Mutating a nanobody against a Ryr domain-containing protein

The target was a ryanodine receptor Ryr domain-containing protein, or possibly one domain of it: MSTNYSPIQWPVAETLLERQAIFIYEGARLQAAAVNAPIIPEPWDKRDEAFKTQFLGITQKMMGPDRFTDPEAAHDSWWRAYEALGWSYGPVRDTEAKTHPDMVPFADLGWEERMKDAVWIALCEIARQWIVEENPYE

The starting binder was a nanobody (VHH): QVQLVESGGGLVQAGGSLRLSCAASGFTADIVVMAWFRRAPGKEREFVAAILWSGGSTFYTDSVKGRFTISRDHAKNTVSLQMNSLRPEDTAVYYCATFDFLINEWYWGQGTRVTVSA

A model of the two together, with the target as the first chain:
């Protein structure tokens, strides 16, 4: 019987970007398990190709100069994008009504939501600074 | 206003080739990836190929590797899919797609129909 903290068998990565993306993704999975999130995402190897390619695209942005370095700035950017699409605050997410409960200032988000952005940015920065070699075991 | 406009679909015999093209405009955020998906009658949309916008890395579903080639043109904000050695199972509506990372959603074109006859 495994626990949420069982040792991770890291997926095989062919590129530096894949190594960085897998680290960020699996790090976020560990964070979700550590806080007993109601849903723990599937392991990287079980995610489909559509998910993996968009995650690689975002990771590439976060490895470059246009990265987010501040979770409040990231949240504000998300908020502005949703406003531009006609969304507004509402107590539940409703795609038909275009309402979302997180369309509030960053300081008014619940602790768990604020920490997700902060952890994601931290994992991206660790990957950017410390995961710098392609396939180090070859 | 976000727009993805596909072209190049049509009817072709098995073993033939087609080239799909997609022009992207009106995005509020930087494009990070462009992709092609397809939907055969009665089936769910499936991933076909993708290209990372800045780095140019390409990805293909196993059934099309070696036959399909995705490419991009930064100047025109276009992506193309060269489809060679076509098979009847490639028959589908092909959708151009891009991912908006700010809202965490794929945007889709209207699709272009590809029919491969035996």
């Amino acid at each position: 019987m495994s626990t949420n903290y069982s040792p991770i068998q890291w997926p095989v990565a062919e590129t530096l970007l894949e190594r960085q993306a897998i680290f960020i993704y699996e790090g976020a999975r560990l964070q979700a398990a550590a806080v007993n999130a109601p849903i723990i995402p599937e392991p990287w190897d079980k995610r489909d190709e559509a998910f993996k390619t968009q995650f690689l695209g975002i990771t590439q942005k976060m490895m470059g100069p246009d990265r987010f370095t501040d979770p409040e700035a990231a949240h504000d950017s998300w908020w502005r994008a949703y406003e531009a699409l006609g969304w507004s605050y509402g107590p539940v997410r409703d795609t038909e009504a275009k309402t979302h409960p997180d369309m509030v200032p960053f300081a008014d988000l619940g602790w768990e939501e604020r920490m997700k952005d902060a952890v994601w940015i931290a994992l991206c920065e660790i990957a950017r600074q410390w995961i710098v070699e392609e396939n180090p075991y070859e | 206003q976000v727009q993805l406009v596909e072209s190049g679909g049509g009817l072709v015999q098995a073993g033939g080739s087609l080239r799909l093209s997609c022009a992207a405009s009106g995005f509020t955020a930087d494009i990070v990836v462009m992709a092609w998906f397809r939907r055969a009658p009665g089936k769910e949309r499936e991933f076909v190929a993708a290209i990372l916008w800045s780095g140019g890395s390409t990805f293909y579903t196993d059934s099309v590797k070696g036959r399909f080639t995705i490419s991009r043109d930064h100047a025109k904000n276009t992506v193309s899919l060269q489809m060679n050695s076509l098979r009847p199972e490639d028959t589908a509506v092909y959708y151009c797609a891009t991912f908006d990372f700010l809202i965490n959603e794929w945007y889709w074109g209207q699709g272009t129909r590809v029919t491969v006859s035996a």

The site was largely helical, spanning target residues Glu49 to Met62 and Ser77 to Leu85, with Asp66, Phe68 and Arg93 contributed by loops. Numbering is sequential along each chain, without an antibody scheme. All structures and binding effects described here were computed rather than measured. Each mutant was built on the best nanobody so far, called the template, and compared with it.

1. F99L and L102I changed CDR3, where Phe99 lay against target Gln54 and Leu102 against target Ser77 and Ala81. When the pair was modeled, the complex was strongly destabilized. No reliable binding arrangement emerged, so contacts could not explain the result, although losing the broad aromatic ring may have mattered.

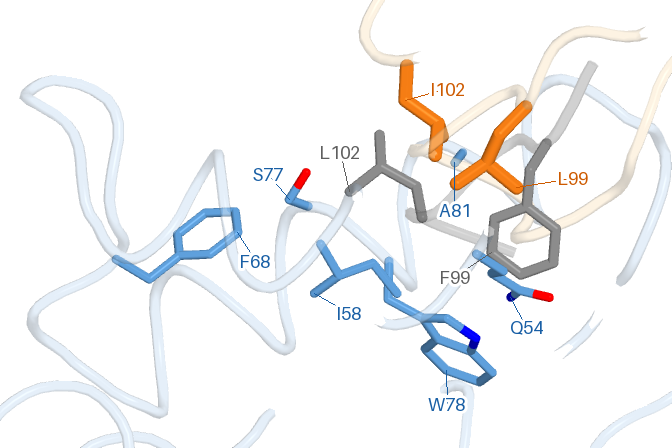
L102I and F99L are shown with old side chains in gray, new ones in orange, and target residues, including Gln54, Ser77 and Ala81, in blue. In every panel, a dashed line is a polar contact in that particular model; only those that persist from model to model count as bonds in the text.

2. L102V shortened the same leucine, and W106H replaced a CDR3 tryptophan resting on target Ala50 and Gln54. For this mutant, predicted affinity declined steeply. The nanobody could not be placed with confidence, perhaps because two smaller side chains buried too little surface.

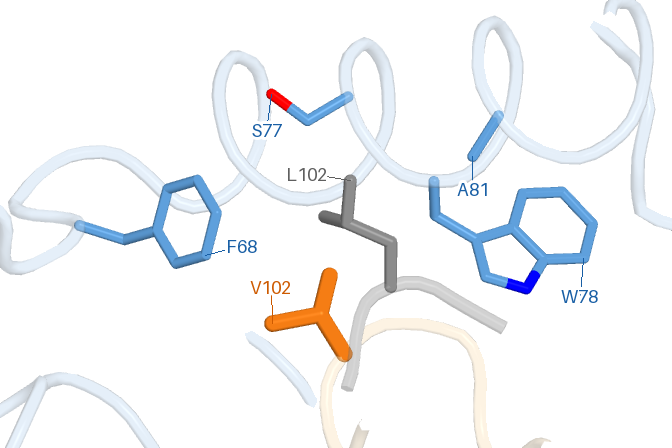
L102V is overlaid on the template's pose beside target Phe68, Ser77, Trp78 and Ala81.

3. F59H altered a CDR2 contact with target Thr53 and Leu56. I103T replaced a CDR3 residue that touched target Ala81, Tyr82 and Leu85 and made a backbone hydrogen bond to Tyr82. This form was predicted to perform better than the template and took its place. His59 kept target Thr53, while Thr103 kept only the packing with Ala81 and Tyr82. Binder Glu105 and Trp106 gained hydrogen bonds to target Tyr82 and Gln54, respectively, as CDR2 lost some to target Gln60. The smaller, more polar residues may have let the loops resettle, though neither mutation was tested alone.

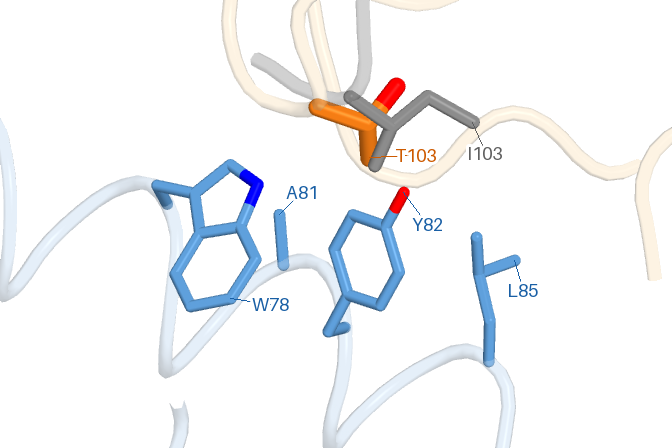
I103T is shown with target Trp78, Ala81, Tyr82 and Leu85.

4. F99M removed a ring now lying against target Gln54 and Ile58, and T103W enlarged the residue touching target Ala81 and Tyr82. In sum, the prediction was a large setback. No dependable pose was found. Tryptophan may have crowded the helix, or flexible methionine may have substituted poorly for a rigid ring.

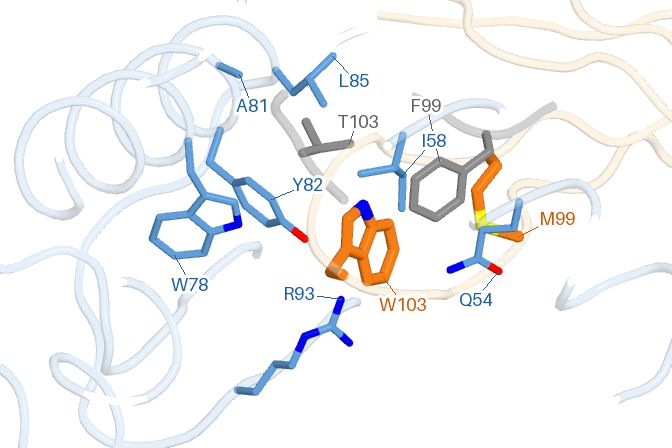
T103W and F99M are overlaid on the template's pose near target Gln54, Ile58, Ala81 and Tyr82.

5. S54D changed a CDR2 serine with a backbone hydrogen bond to target Gln60, and L102I changed a leucine that now only grazed target Phe68, Ser77, Trp78 and Ala81. Through these mutations, predicted affinity rose, and both were carried forward. Asp54 kept the backbone bond and added a salt bridge to target Lys61, while Ile102 settled against target Phe68, Ser77 and Ala81. Charge pairing and closer packing could both have helped. Since L102I was tolerated here, F99L became the likelier cause of the first mutant's loss, albeit on a different template.

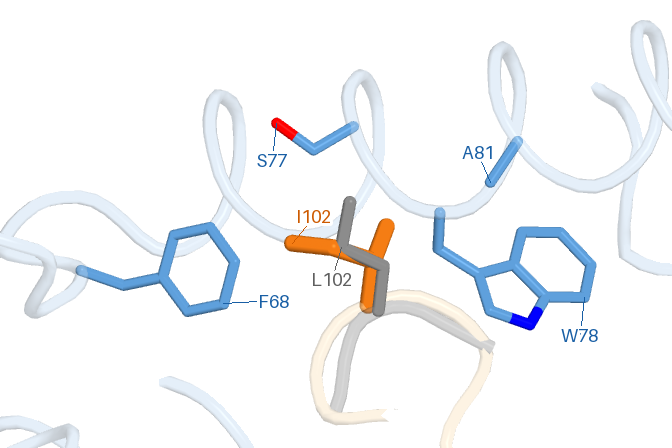
L102I is shown among target Phe68, Ser77, Trp78 and Ala81.

6. D30R reversed a CDR1 charge in light contact with target Lys61, and W106S removed the ring that packed against and hydrogen-bonded to target Gln54. Modeling them destabilized the complex severely. With no trustworthy pose, repulsion from the lysine and loss of tryptophan packing remained only plausible causes.

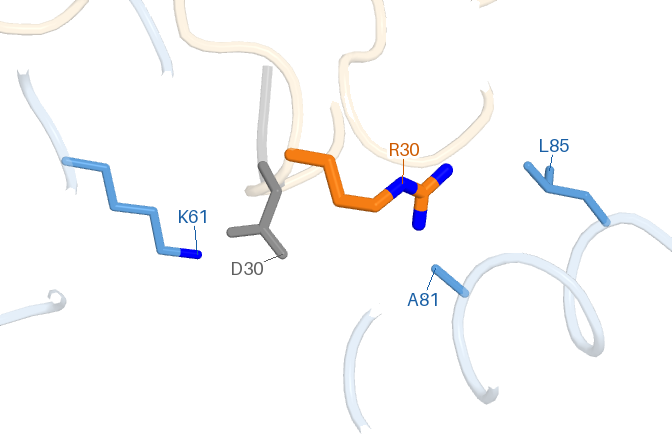
D30R is shown with target Lys61, Ala81 and Leu85.

7. V32N and W106N put asparagine in place of a CDR1 valine touching target Gly57 and Lys61 and of the tryptophan on target Gln54. Computed affinity for this mutant dropped sharply. Its placement was uncertain, but every replacement of Trp106 had now accompanied a large loss, suggesting that the bulky ring mattered.

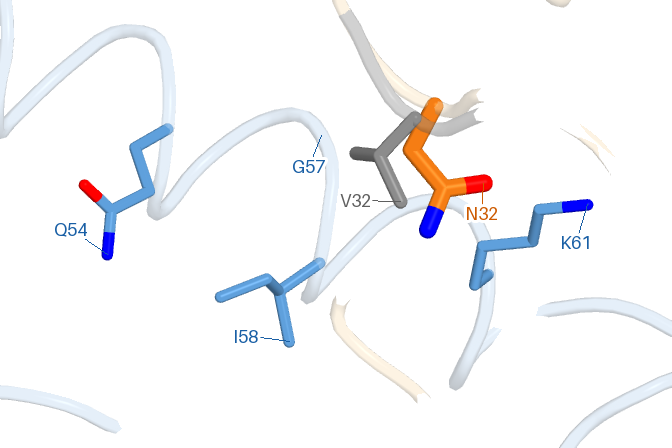
V32N is overlaid on the template's pose near target Gln54, Gly57, Ile58 and Lys61.

8. S57E, F101L and T103I came together. Binder Ser57 had no stable contact, Phe101 nestled among target Ile58, Lys61, Met62 and Phe68, and Thr103 touched target Tyr82. This form was predicted to perform far worse than the template. It yielded no convincing complex, possibly because leucine could not fill the space left by phenylalanine.

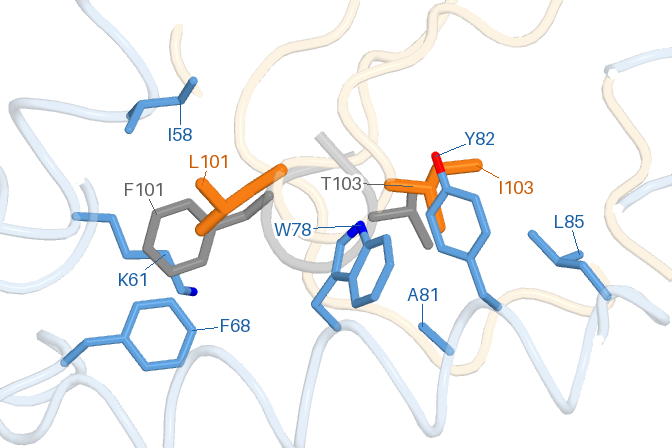
F101L and T103I are shown with target Ile58, Lys61, Phe68 and Tyr82.

9. G55S, S57E and E105D changed a CDR2 glycine that brushed target Gln60, the unengaged serine nearby, and a CDR3 glutamate bonded to target Tyr82 and Arg93. The computed verdict was an improvement, and this mutant became the template. Ser55 hydrogen-bonded to target Gln60, Glu57 just reached target Leu17, and the shorter Asp105 preserved both the Tyr82 hydrogen bond and the Arg93 salt bridge. Target Lys61 gained a backbone hydrogen bond with binder Ile31 and packing with Asp54. In exchange, Asp54 lost its bond to target Gln60, and Phe101 left target Ile58. The new polar contacts may have outweighed these losses, but no mutation could be credited individually.

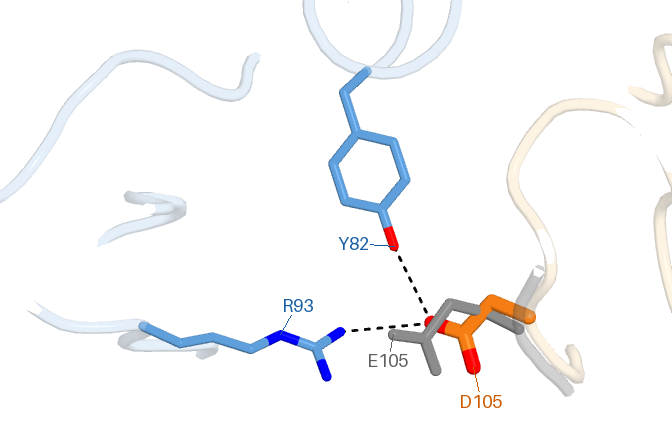
E105D is shown with target Tyr82 and Arg93.

10. D30N neutralized an aspartate that now formed a salt bridge with target Lys61, though close to the like-charged target Asp66. T103I replaced a threonine that touched target Tyr82 and made a backbone hydrogen bond to target Trp78. With these mutations, expected affinity fell greatly. The nanobody adopted a different pose, with Asn30 disengaged and Ile103 against target Gly57. Losing the salt bridge may have cost more than was gained by easing the repulsion.

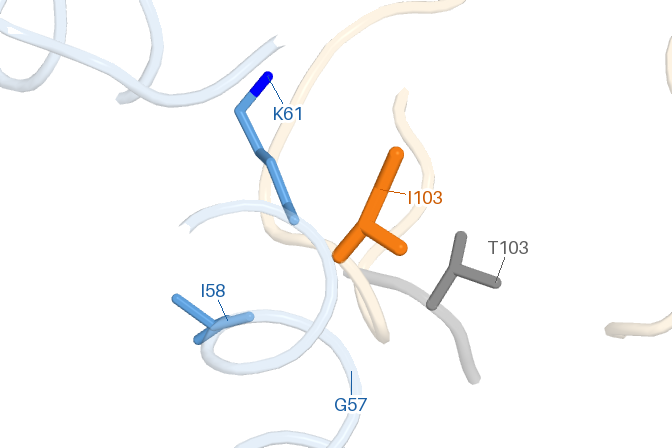
T103I is shown near target Gly57, Ile58 and Lys61, with the template overlaid on the new pose.

11. D30E and D54E lengthened the acids paired with target Lys61, while F101L removed the ring against target Lys61, Met62 and Phe68. When these were modeled, the complex was greatly destabilized. No clear binding mode remained. Conserving charge was not enough, perhaps because side-chain length mattered or because the ring was needed.

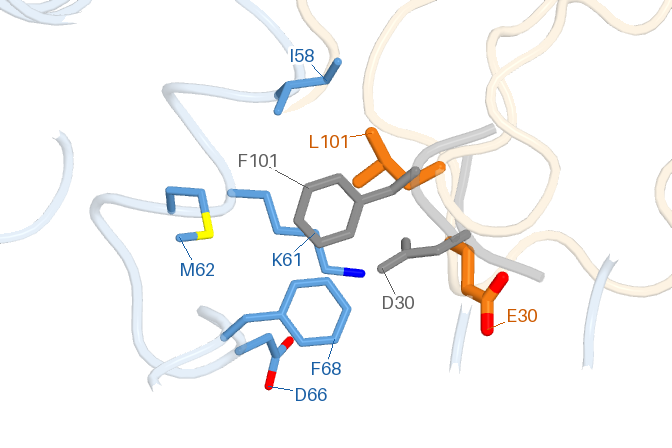
F101L and D30E are shown with target Lys61, Met62, Asp66 and Phe68.

12. F27V shrank a CDR1 residue covering target Ala81, Ala84 and Leu85, and T103I replaced the threonine beside target Trp78 and Tyr82. For this pair, predicted affinity declined heavily. Neither new residue held a lasting contact, and binder Asp30 and Ile31 lost their bonds to target Lys61. Valine may have been too short to cover that hydrophobic patch.

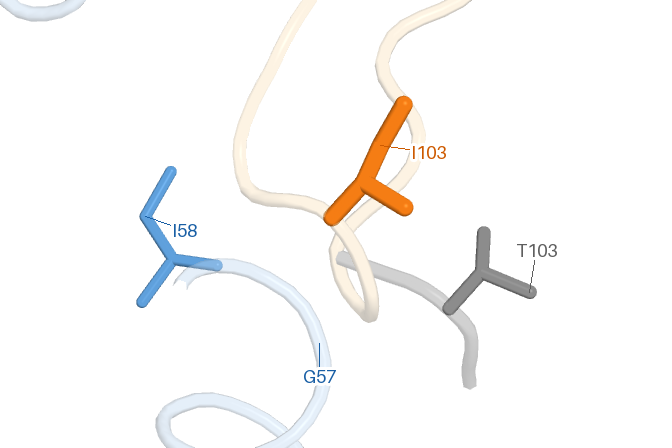
T103I is shown with target Gly57 and Ile58, with the template overlaid on the new pose.

13. F101Y added a hydroxyl to the ring against target Lys61, Met62 and Phe68, while T103I removed one beside target Tyr82. In the prediction, this form performed much worse than the template. Tyr101 lost target Met62, and binder Ile31, Val32 and Asp54 lost contacts along the same helix. Ile103 touched target Ala81, Tyr82 and Leu85, so wider packing at one position apparently could not offset loosening elsewhere.

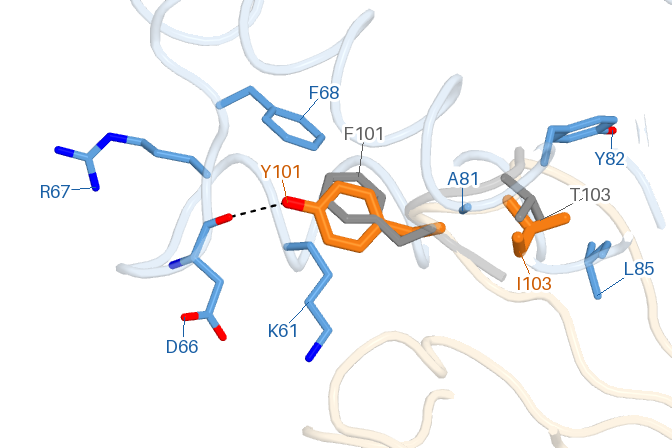
F101Y and T103I are shown with target Lys61, Phe68, Ala81, Tyr82 and Leu85.

14. F27M replaced the ring over target Ala81, Ala84 and Leu85, and V32H replaced the valine against target Gly57, Ile58 and Lys61. The modeled result was a major setback. The pose was unresolved, but both asparagine and histidine at position 32 had accompanied losses, hinting that a small nonpolar residue suited the surface beside the glycine.

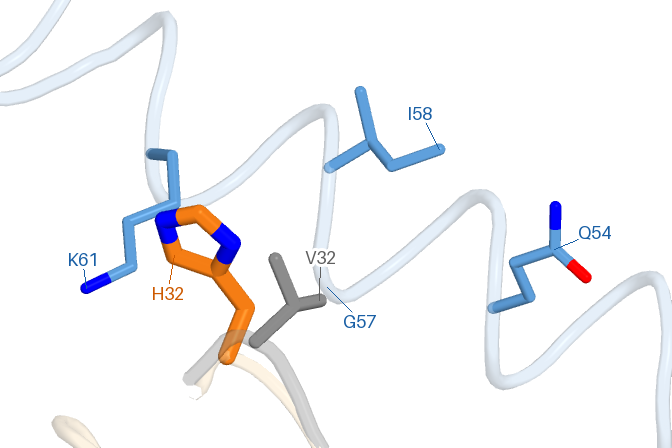
V32H is overlaid on the template's pose beside target Gln54, Gly57, Ile58 and Lys61.

15. D54H removed an acid paired with target Lys61, and S55T added a methyl group to the serine bonded to target Gln60. Through these changes, predicted affinity fell sharply. No firm pose was available to interpret, although a lost salt bridge or crowding in CDR2 could have been responsible.

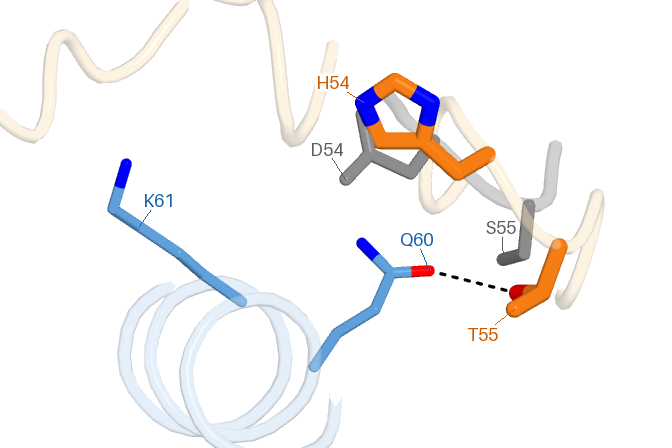
D54H and S55T are shown with target Gln60 and Lys61.

The best design was mutant 9, which carried S54D, G55S, S57E, F59H, L102I, I103T and E105D. It was predicted to bind far better than the starting nanobody, with a confidently modeled interface.

Its sequence was: QVQLVESGGGLVQAGGSLRLSCAASGFTADIVVMAWFRRAPGKEREFVAAILWDSGETHYTDSVKGRFTISRDHAKNTVSLQMNSLRPEDTAVYYCATFDFITNDWYWGQGTRVTVSA

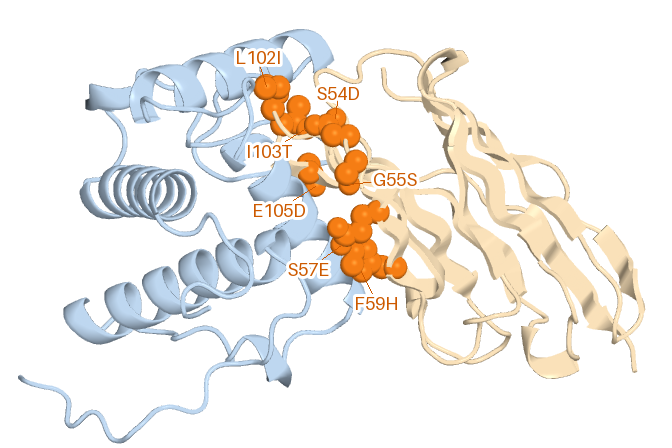
The final complex is shown with the target in pale blue, the binder in pale orange, and side chains that differ from the start as orange spheres.

Against this target, the predictions favored aromatic packing supported by well-placed polar groups. On the binder, that meant Phe27 over target Ala81, Ala84 and Leu85, Phe99 and Trp106 at target Gln54, and Phe101 against target Met62 and Phe68. Compact hydrophobic residues suited positions 32 and 102. Short acids at binder positions 30 and 54 paired with target Lys61, another at 105 paired with target Arg93, and Ser55 offered a hydrogen bond to target Gln60. Binder His59 and Thr103 supplied modest, polar side chains against target Thr53 and Tyr82.

The predictions disfavored replacing the rings at 27, 99, 101 and 106, disturbing the acids around target Lys61, or putting a polar residue at 32. Every mutant that enlarged Thr103 also fared far worse. Because mutations always came in combination, these preferences were inferences from the overall pattern rather than isolated effects.